# A nanobody against cold shock-like protein CspA

The binder covers a stretch of β-sheet on cold shock-like protein CspA from Alphaproteobacteria, where exposed aromatic rings lie among charged side chains and polar loops. All structures and changes in binding described here are computed, not measured.

Target sequence: MAKGEVRWFNYKKGYGFISQDGQEENDVFVHISAVKASGITKLQEGQKVEYEIKEQKNGKMAAENLKTSE

Starting nanobody: QVQLQESGGGLVQAGGSLRLSCAASGSSISLYDMGWYRQAPGKEREFVAAITREGFRPYRDSVKGRFTISRDNAKNTVYLQMNSLKPEDTAVYYCAASEDYGPDADEYWGQGTQVTVSS

The predicted pose of the binder on its target:
């Protein structure tokens, strides 16, 4: 699993971006459906997360199977 | 509405570099999430890289570390710096603008620029 920090999440748009630990200038997209499917109620900016990176049909990469670090 | 025109494609040897440009007119690129896609013969158009209005830069995994997207709002232009090119990068590269990054966003497209990487 990859590790990162939520840099931005816009609930009106229904998505956000994670800055991957140890990776400069590599932002990972996360959709609210993946957040909900992971059993997470709300992601906040600065929240540390673990996740899997999956390639979507169009080649875009997305975070899935998220876990928060409490 | 925004209009997009790509340039900078060409023939390059494997291991070489190219810089693509996407000049926009009709609207400011600051209002859009900007991206690059590519389409190889017989394949579906696939995502390469994007730069959002907020400055986030997602990449296709196979180009990460080799390609860099950037934008210059003053010149209303987006760039794709392509380093360490491989024959599998051969494709028509398209610039796109959309109002949202999500999978269902409406997009405006350029006409494409050919990139050919020879071994």

Numbering runs sequentially along each chain, without an antibody scheme. The nanobody's loops CDR2 and CDR3 cover the target's Trp8, Tyr15, Phe17 and Phe29, while its framework lies against target Asn58 to Met61. Each variant carries substitutions in the binder and is compared with the incumbent, the best design so far.

Variant 1. Upon changing threonine 52 to glutamine, glutamate 54 to aspartate, phenylalanine 56 to leucine and tyrosine 101 to arginine, the complex is predicted to form far less readily. The original residues all touch the target's aromatic patch, with binder Tyr101 lying against target Tyr15, Phe17, Phe29 and Lys60. No reliable pose emerges, and the loss cannot be assigned to any one substitution.

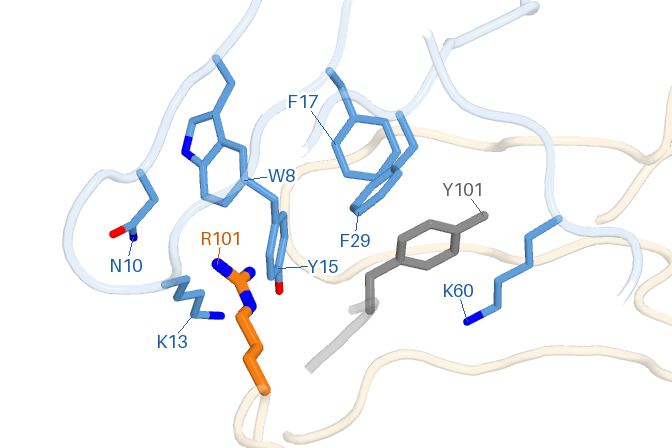
Tyrosine 101 (gray) to arginine (orange), overlaid on the earlier pose, with target residues including Tyr15, Phe17 and Phe29 in blue. Dashes in these pictures mark polar contacts in a single prediction; the text goes by what most predictions agree on, which may be fewer bonds.

Variant 2. Here glutamate 54 to tyrosine, phenylalanine 56 to histidine, glutamate 99 to lysine and aspartate 100 to tryptophan are examined. Predicted binding is greatly diminished. In the incumbent, Phe56 rests on target Arg7, Trp8, Phe17 and Asp27, and Asp100 forms a salt bridge with target Lys13. A more polar ring and the loss of that charge pair could both hurt, though the new contacts are uncertain.

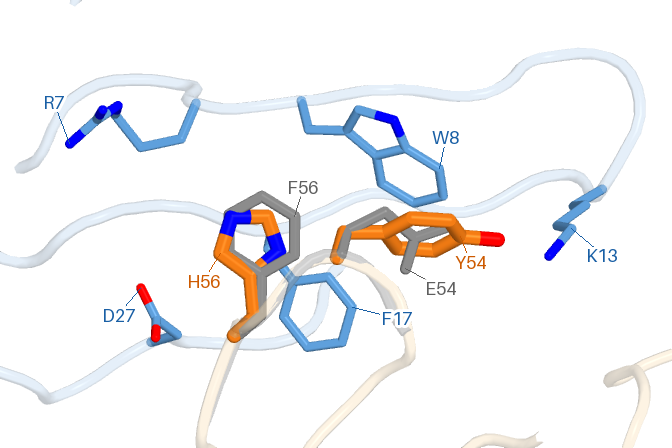
Phenylalanine 56 to histidine and glutamate 54 to tyrosine, overlaid on the earlier pose near target Arg7, Trp8 and Phe17.

Variant 3. With arginine 53 to asparagine, phenylalanine 56 to tryptophan, aspartate 100 to leucine and tyrosine 101 to methionine, the modelled interaction suffers badly. Binder Arg53 sits near the like-charged target Lys13, so removing it might relieve repulsion. Any relief seems outweighed by the other changes, and the variant cannot be placed with confidence.

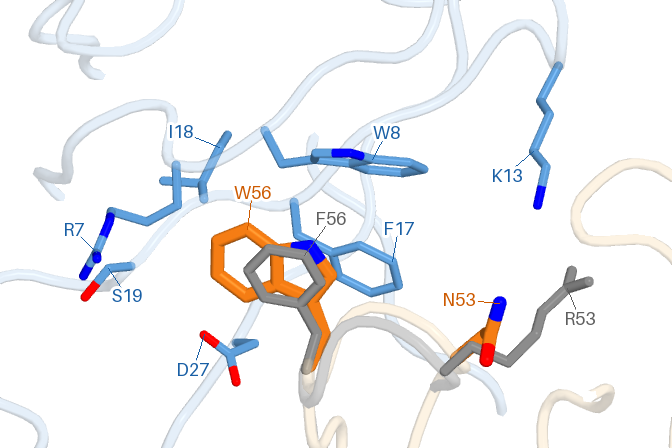
Phenylalanine 56 to tryptophan and arginine 53 to asparagine, overlaid on the earlier pose near target Trp8, Lys13 and Phe17.

Variant 4. Given phenylalanine 56 to leucine alone, binding is expected to be diminished. Leucine reaches the same target residues, Arg7, Trp8, Phe17 and Asp27, while binder Arg57 gains packing against target Glu25 and binder Tyr59 gains a backbone hydrogen bond with target Asn26. Those additions do not compensate, perhaps because a flat ring fits the aromatic patch better in this setting.

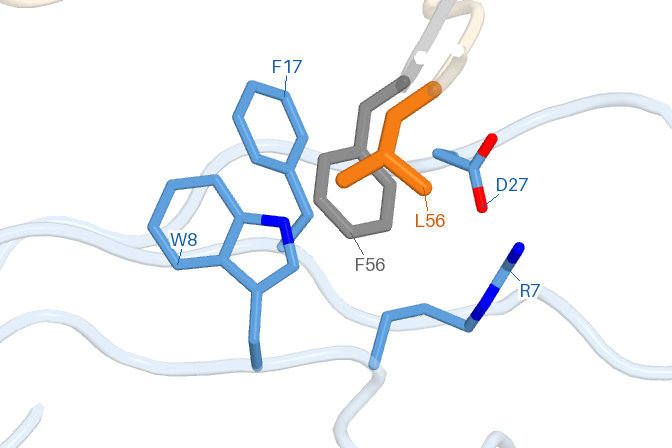
Phenylalanine 56 to leucine, beside target Arg7, Trp8, Phe17 and Asp27.

Variant 5. Under glycine 55 to arginine and glutamate 99 to leucine, predicted affinity goes up. Binder Arg55 only grazes target Asp27, as the glycine does, and binder Leu99 brushes target Lys13 where the glutamate has no lasting contact. Such faint contacts do not explain the gain or show which substitution supplies it. Both are carried forward in the new incumbent.

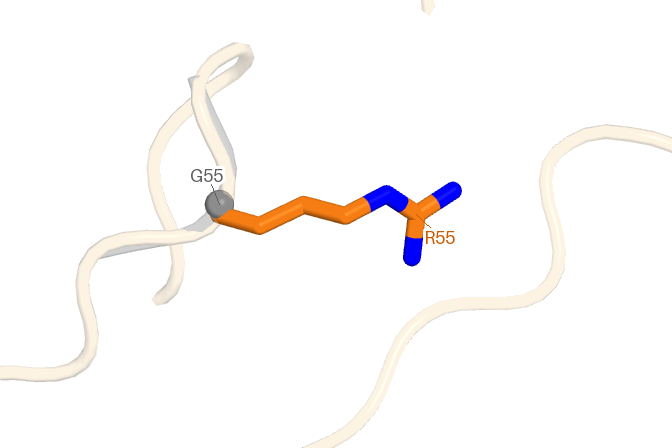
Glycine 55 to arginine, with no target residue near enough to draw.

Variant 6. Upon changing phenylalanine 56 to tryptophan, arginine 57 to valine, tyrosine 59 to serine and tyrosine 101 to glutamine, the complex is predicted to form much less readily. Binder Arg57 makes a salt bridge with target Glu25 and backbone hydrogen bonds with target Asp27. Valine cannot keep the charge pair, and glutamine lacks the ring of binder Tyr101. Either may matter, but there is no dependable pose to check.

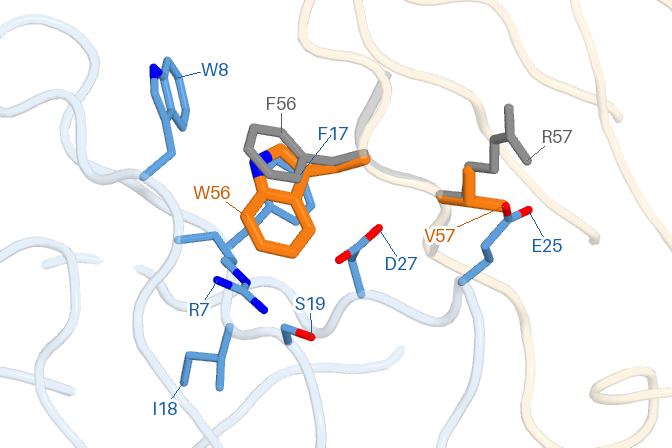
Phenylalanine 56 to tryptophan and arginine 57 to valine, overlaid on the earlier pose near target Trp8, Glu25 and Asp27.

Variant 7. Here phenylalanine 56 to leucine is examined alone in the new incumbent. Predicted binding is diminished by it. Leucine again keeps the ring's neighbours, but the backbone hydrogen bond between binder Phe47 and target Asn58 disappears. This suggests that a change in CDR2 can alter how the framework sits.

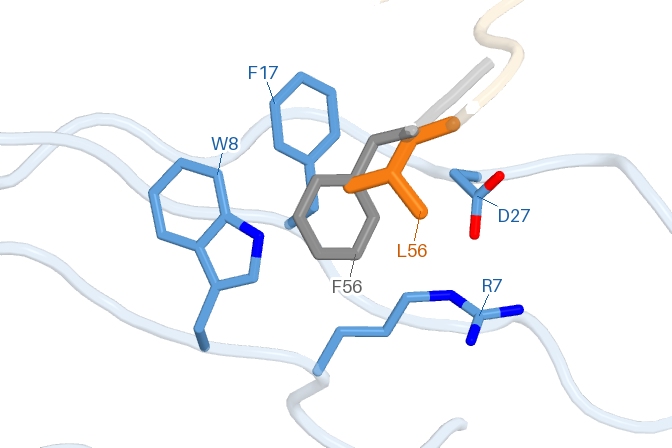
Phenylalanine 56 to leucine, among target Arg7, Trp8, Phe17 and Asp27.

Variant 8. With glutamate 54 to tryptophan, arginine 57 to aspartate, tyrosine 59 to histidine and tyrosine 101 to phenylalanine, the computed interaction suffers severely. Reversing the charge at binder position 57 would set an acid beside target Glu25, turning attraction into repulsion. That is one plausible cause among several, since the variant's placement is unresolved.

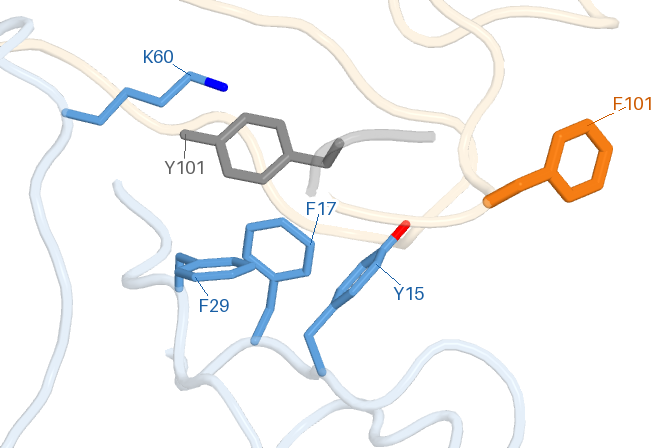
Tyrosine 101 to phenylalanine, overlaid on the earlier pose near target Tyr15, Phe17, Phe29 and Lys60.

Variant 9. Given phenylalanine 56 to leucine and glycine 102 to arginine, binding is expected to be much weaker. The arginine leans on target Tyr15, which the glycine scarcely reaches, but binder Glu54 loses its contact with target Trp8. The drop exceeds that of variant 7, suggesting that the arginine adds a cost here, possibly by restricting a loop that glycine leaves flexible.

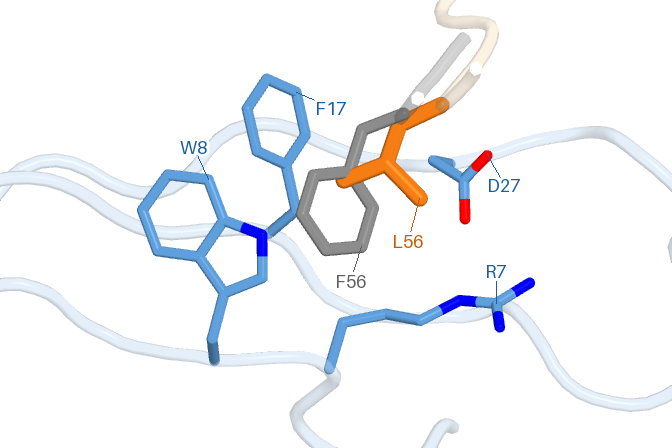
Phenylalanine 56 to leucine, with target Arg7, Trp8, Phe17 and Asp27.

Variant 10. Under aspartate 33 to isoleucine and proline 58 to tyrosine, predicted affinity falls steeply. Binder Asp33, in CDR1, lightly touches target Tyr15, while binder Pro58 rests on target Phe17. Proline offers a compact nonpolar surface and restrains the backbone, so a bulky tyrosine could disturb both fit and loop shape. No trustworthy pose confirms this.

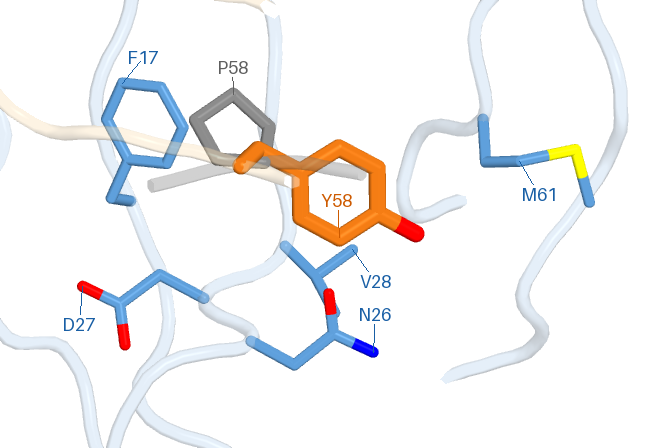
Proline 58 to tyrosine, near target Phe17, Asn26, Asp27 and Met61.

Variant 11. With phenylalanine 56 to tyrosine and tyrosine 101 to phenylalanine, the modelled interaction suffers greatly. Both rings keep their packing partners, but binder residue 101 loses its hydrogen bond with target Lys60 while retaining the one with target Tyr15. Only hydroxyl groups differ, so the cost may come from removing a useful one at 101, adding a poorly accommodated one at 56, or both.

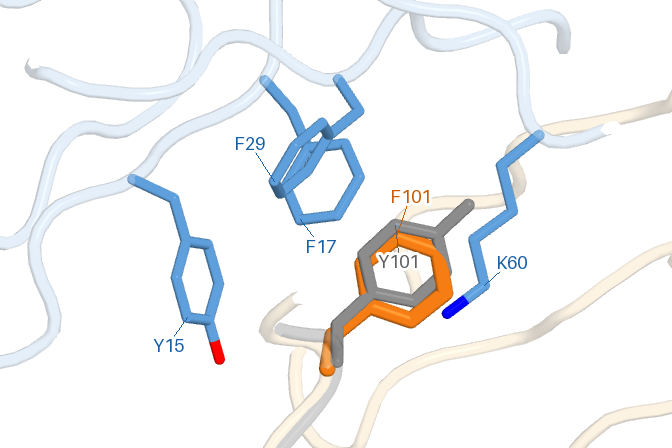
Tyrosine 101 to phenylalanine, beside target Tyr15, Phe17, Phe29 and Lys60.

Variant 12. Here arginine 55 to glutamine, phenylalanine 56 to tryptophan, tyrosine 59 to valine and aspartate 100 to asparagine are examined. Predicted binding is sharply reduced. The incumbent's Asp100 lies against target Tyr15 and hydrogen-bonds to it, whereas its Arg55 and Tyr59 make only glancing contacts. As in variants 3 and 6, tryptophan at 56 comes without a settled pose. It may be too large, although none of these variants isolates it.

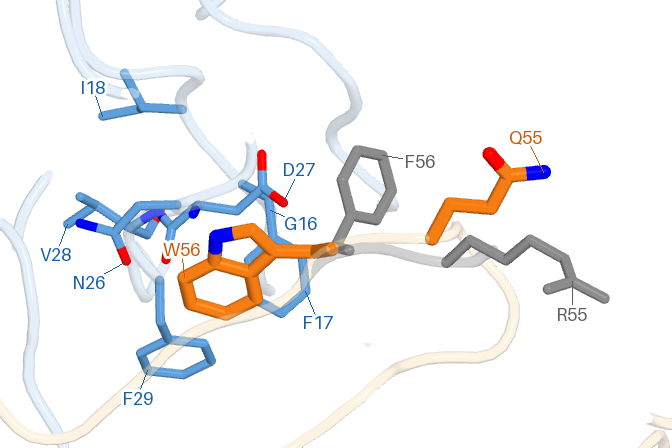
Phenylalanine 56 to tryptophan and arginine 55 to glutamine, overlaid on the earlier pose near target Phe17, Asp27 and Phe29.

Variant 13. With aspartate 33 to threonine, phenylalanine 56 to tyrosine, leucine 99 to isoleucine and tyrosine 101 to methionine, the predicted interaction suffers heavily. Methionine is nonpolar, but it offers target Tyr15, Phe17, Phe29 and Lys60 neither a ring nor a hydroxyl. That may contribute, though the new arrangement is too uncertain to interpret.

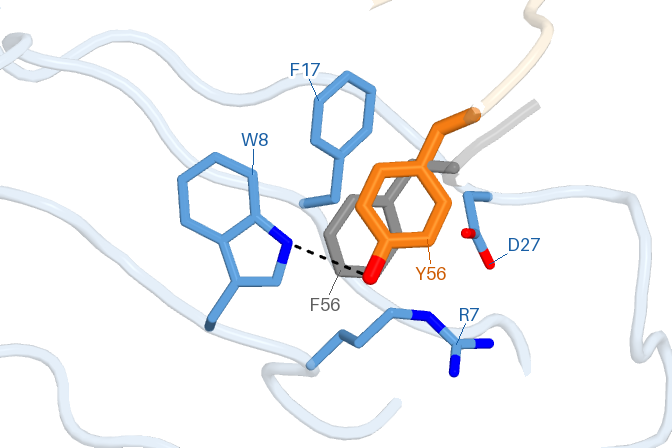
Phenylalanine 56 to tyrosine, beside target Arg7, Trp8, Phe17 and Asp27.

Variant 14. Given arginine 55 to leucine, phenylalanine 56 to leucine, glycine 102 to arginine and proline 103 to asparagine, binding is expected to improve. Binder Leu55 skims target Arg7 and Asp27, binder Leu56 keeps the ring's partners, and binder Arg102 lies against target Phe29 as well as Tyr15. Residue 103 of the binder has no stable contact before or after. This design differs from variant 9 only at 55 and 103, so one or both of those substitutions reverse the outcome. Removing proline may let CDR3 seat the arginine better. All four substitutions pass into the new incumbent.

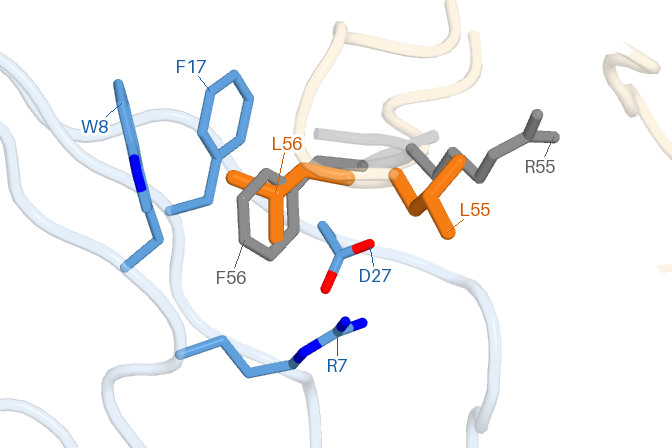
Phenylalanine 56 to leucine and arginine 55 to leucine, near target Arg7, Trp8, Phe17 and Asp27.

Variant 15. Under leucine 56 to asparagine, proline 58 to tryptophan, leucine 99 to glutamate and aspartate 100 to tyrosine, predicted affinity goes far down. Binder Leu56 and Pro58 both cover target Phe17, which a polar amide and a much larger ring may suit poorly. The aspartate that bonds to target Tyr15 is also gone. Without a credible pose, these remain possibilities.

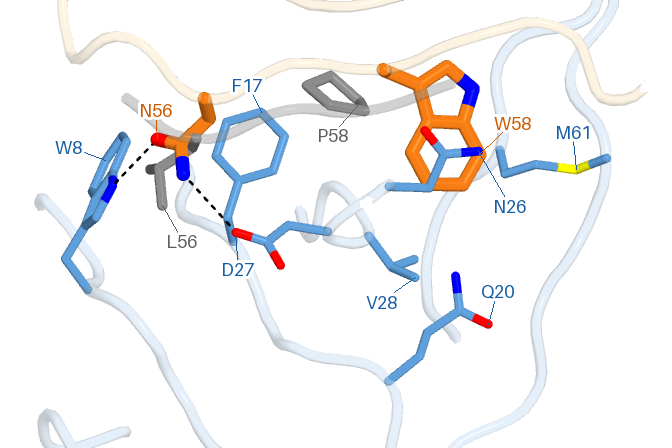
Proline 58 to tryptophan and leucine 56 to asparagine, near target Trp8, Phe17 and Asp27.

Variant 16. Upon changing glutamate 54 to alanine, leucine 56 to arginine, proline 58 to tyrosine and tyrosine 101 to leucine, the complex is predicted to form far less readily. The binder adopts a different pose. Its Arg56 pairs with target Asp27 but approaches the like-charged target Arg7, and its Tyr58 hydrogen-bonds to target Trp8. Its Ala54 loses touch with the target, while Leu101 leaves the tyrosine's site for target Trp8 and Asn10. The new contacts apparently cannot replace those given up.

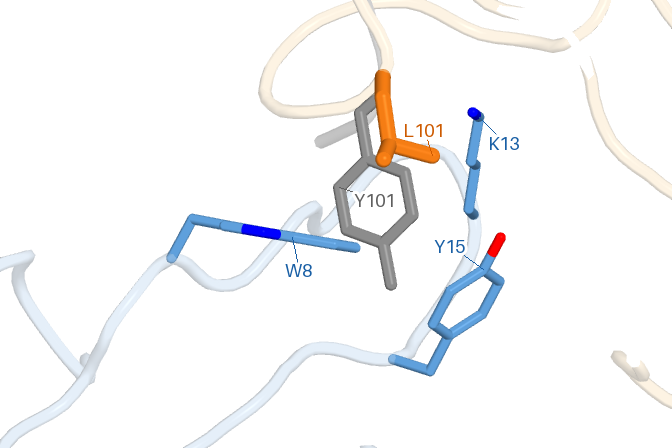
Tyrosine 101 to leucine, with the old binder overlaid on the new pose near target Trp8, Lys13 and Tyr15.

Variant 17. Here glutamate 107 to leucine is examined. Predicted binding is enhanced by it. Neither side chain at this CDR3 position makes lasting contact with the target, but binder Asp104 gains a hydrogen bond to target Asn58. The benefit is therefore probably indirect, perhaps through the shape of the loop. Leu107 is kept, and this variant becomes the incumbent.

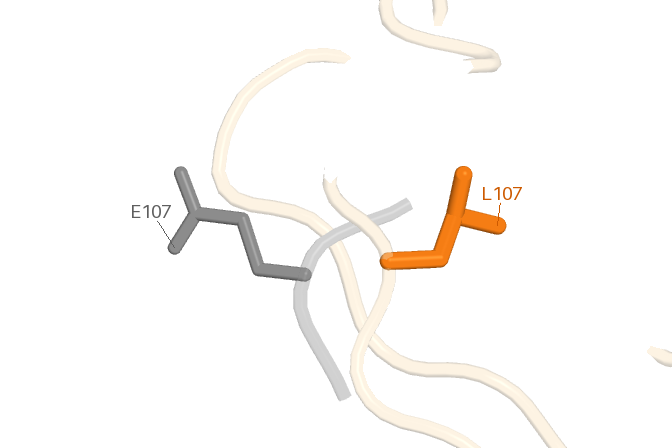
Glutamate 107 to leucine, with no target residue near enough to draw.

Variant 18. With glutamate 54 to arginine, arginine 57 to lysine, proline 58 to leucine and tyrosine 101 to glycine, the computed interaction suffers badly. Glycine removes the whole side chain that spans target Tyr15, Phe17, Phe29 and Lys60, while the other changes alter residues facing target Trp8, Glu25 and Phe17. Disturbing both loops together may be why no clear pose emerges.

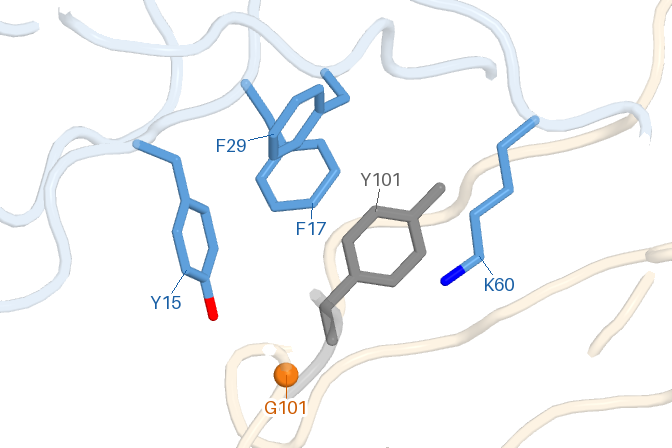
Tyrosine 101 to glycine, overlaid on the earlier pose near target Tyr15, Phe17, Phe29 and Lys60.

Variant 19. Given threonine 52 to alanine, arginine 53 to lysine, arginine 57 to lysine and proline 58 to alanine, binding is expected to be greatly diminished. The alanines trim side chains that rest on target Phe17, and lysine at binder position 57 may not reproduce arginine's geometry with target Glu25. The pose is uncertain, but preserving every charge is evidently not enough.

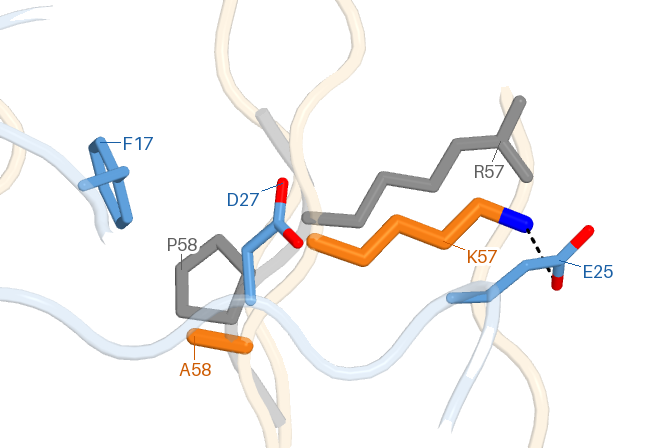
Arginine 57 to lysine and proline 58 to alanine, near target Phe17, Glu25 and Asp27.

The best design overall is variant 17, which has a confidently modelled interface and is predicted to bind far better than the starting nanobody. It carries Leu55, Leu56, Leu99, Arg102, Asn103 and Leu107.

Final sequence: QVQLQESGGGLVQAGGSLRLSCAASGSSISLYDMGWYRQAPGKEREFVAAITRELLRPYRDSVKGRFTISRDNAKNTVYLQMNSLKPEDTAVYYCAASLDYRNDADLYWGQGTQVTVSS

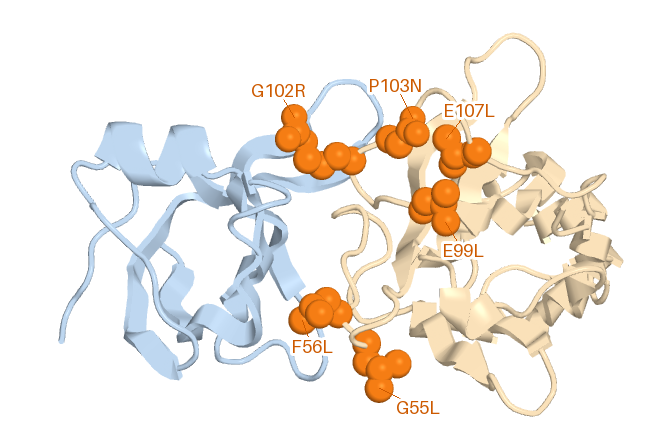
The whole final complex, with the target pale blue, the binder pale orange and side chains that differ from the start as orange spheres.

The predictions favor a binder that covers the target's aromatic patch closely. In CDR2, that means compact Thr52 and Pro58 on target Phe17, Glu54 against target Trp8, and a medium-sized nonpolar side chain at 56. Phenylalanine beats leucine there in direct comparisons, and leucine advances only alongside other substitutions. In CDR3, they favor Tyr101 across target Tyr15, Phe17, Phe29 and Lys60. Binder Arg102, accompanied by Leu55 and Asn103, extends that cover and reaches target His31 in the final design.

Around the patch, the favored design pairs binder Arg57 with target Glu25, binder Arg60 with target Glu55, and binder Asp104 with target Lys60. Hydrogen bonds join binder Asp100 to target Tyr15 and the backbone of binder Phe47 to target Asn58.

The predictions argue against bulky or polar replacements at binder position 56 and against replacing its Arg57, Pro58 or Tyr101, although that evidence comes from combined substitutions. Every predicted gain keeps those three residues and includes changes at positions that previously made little or no contact with the target.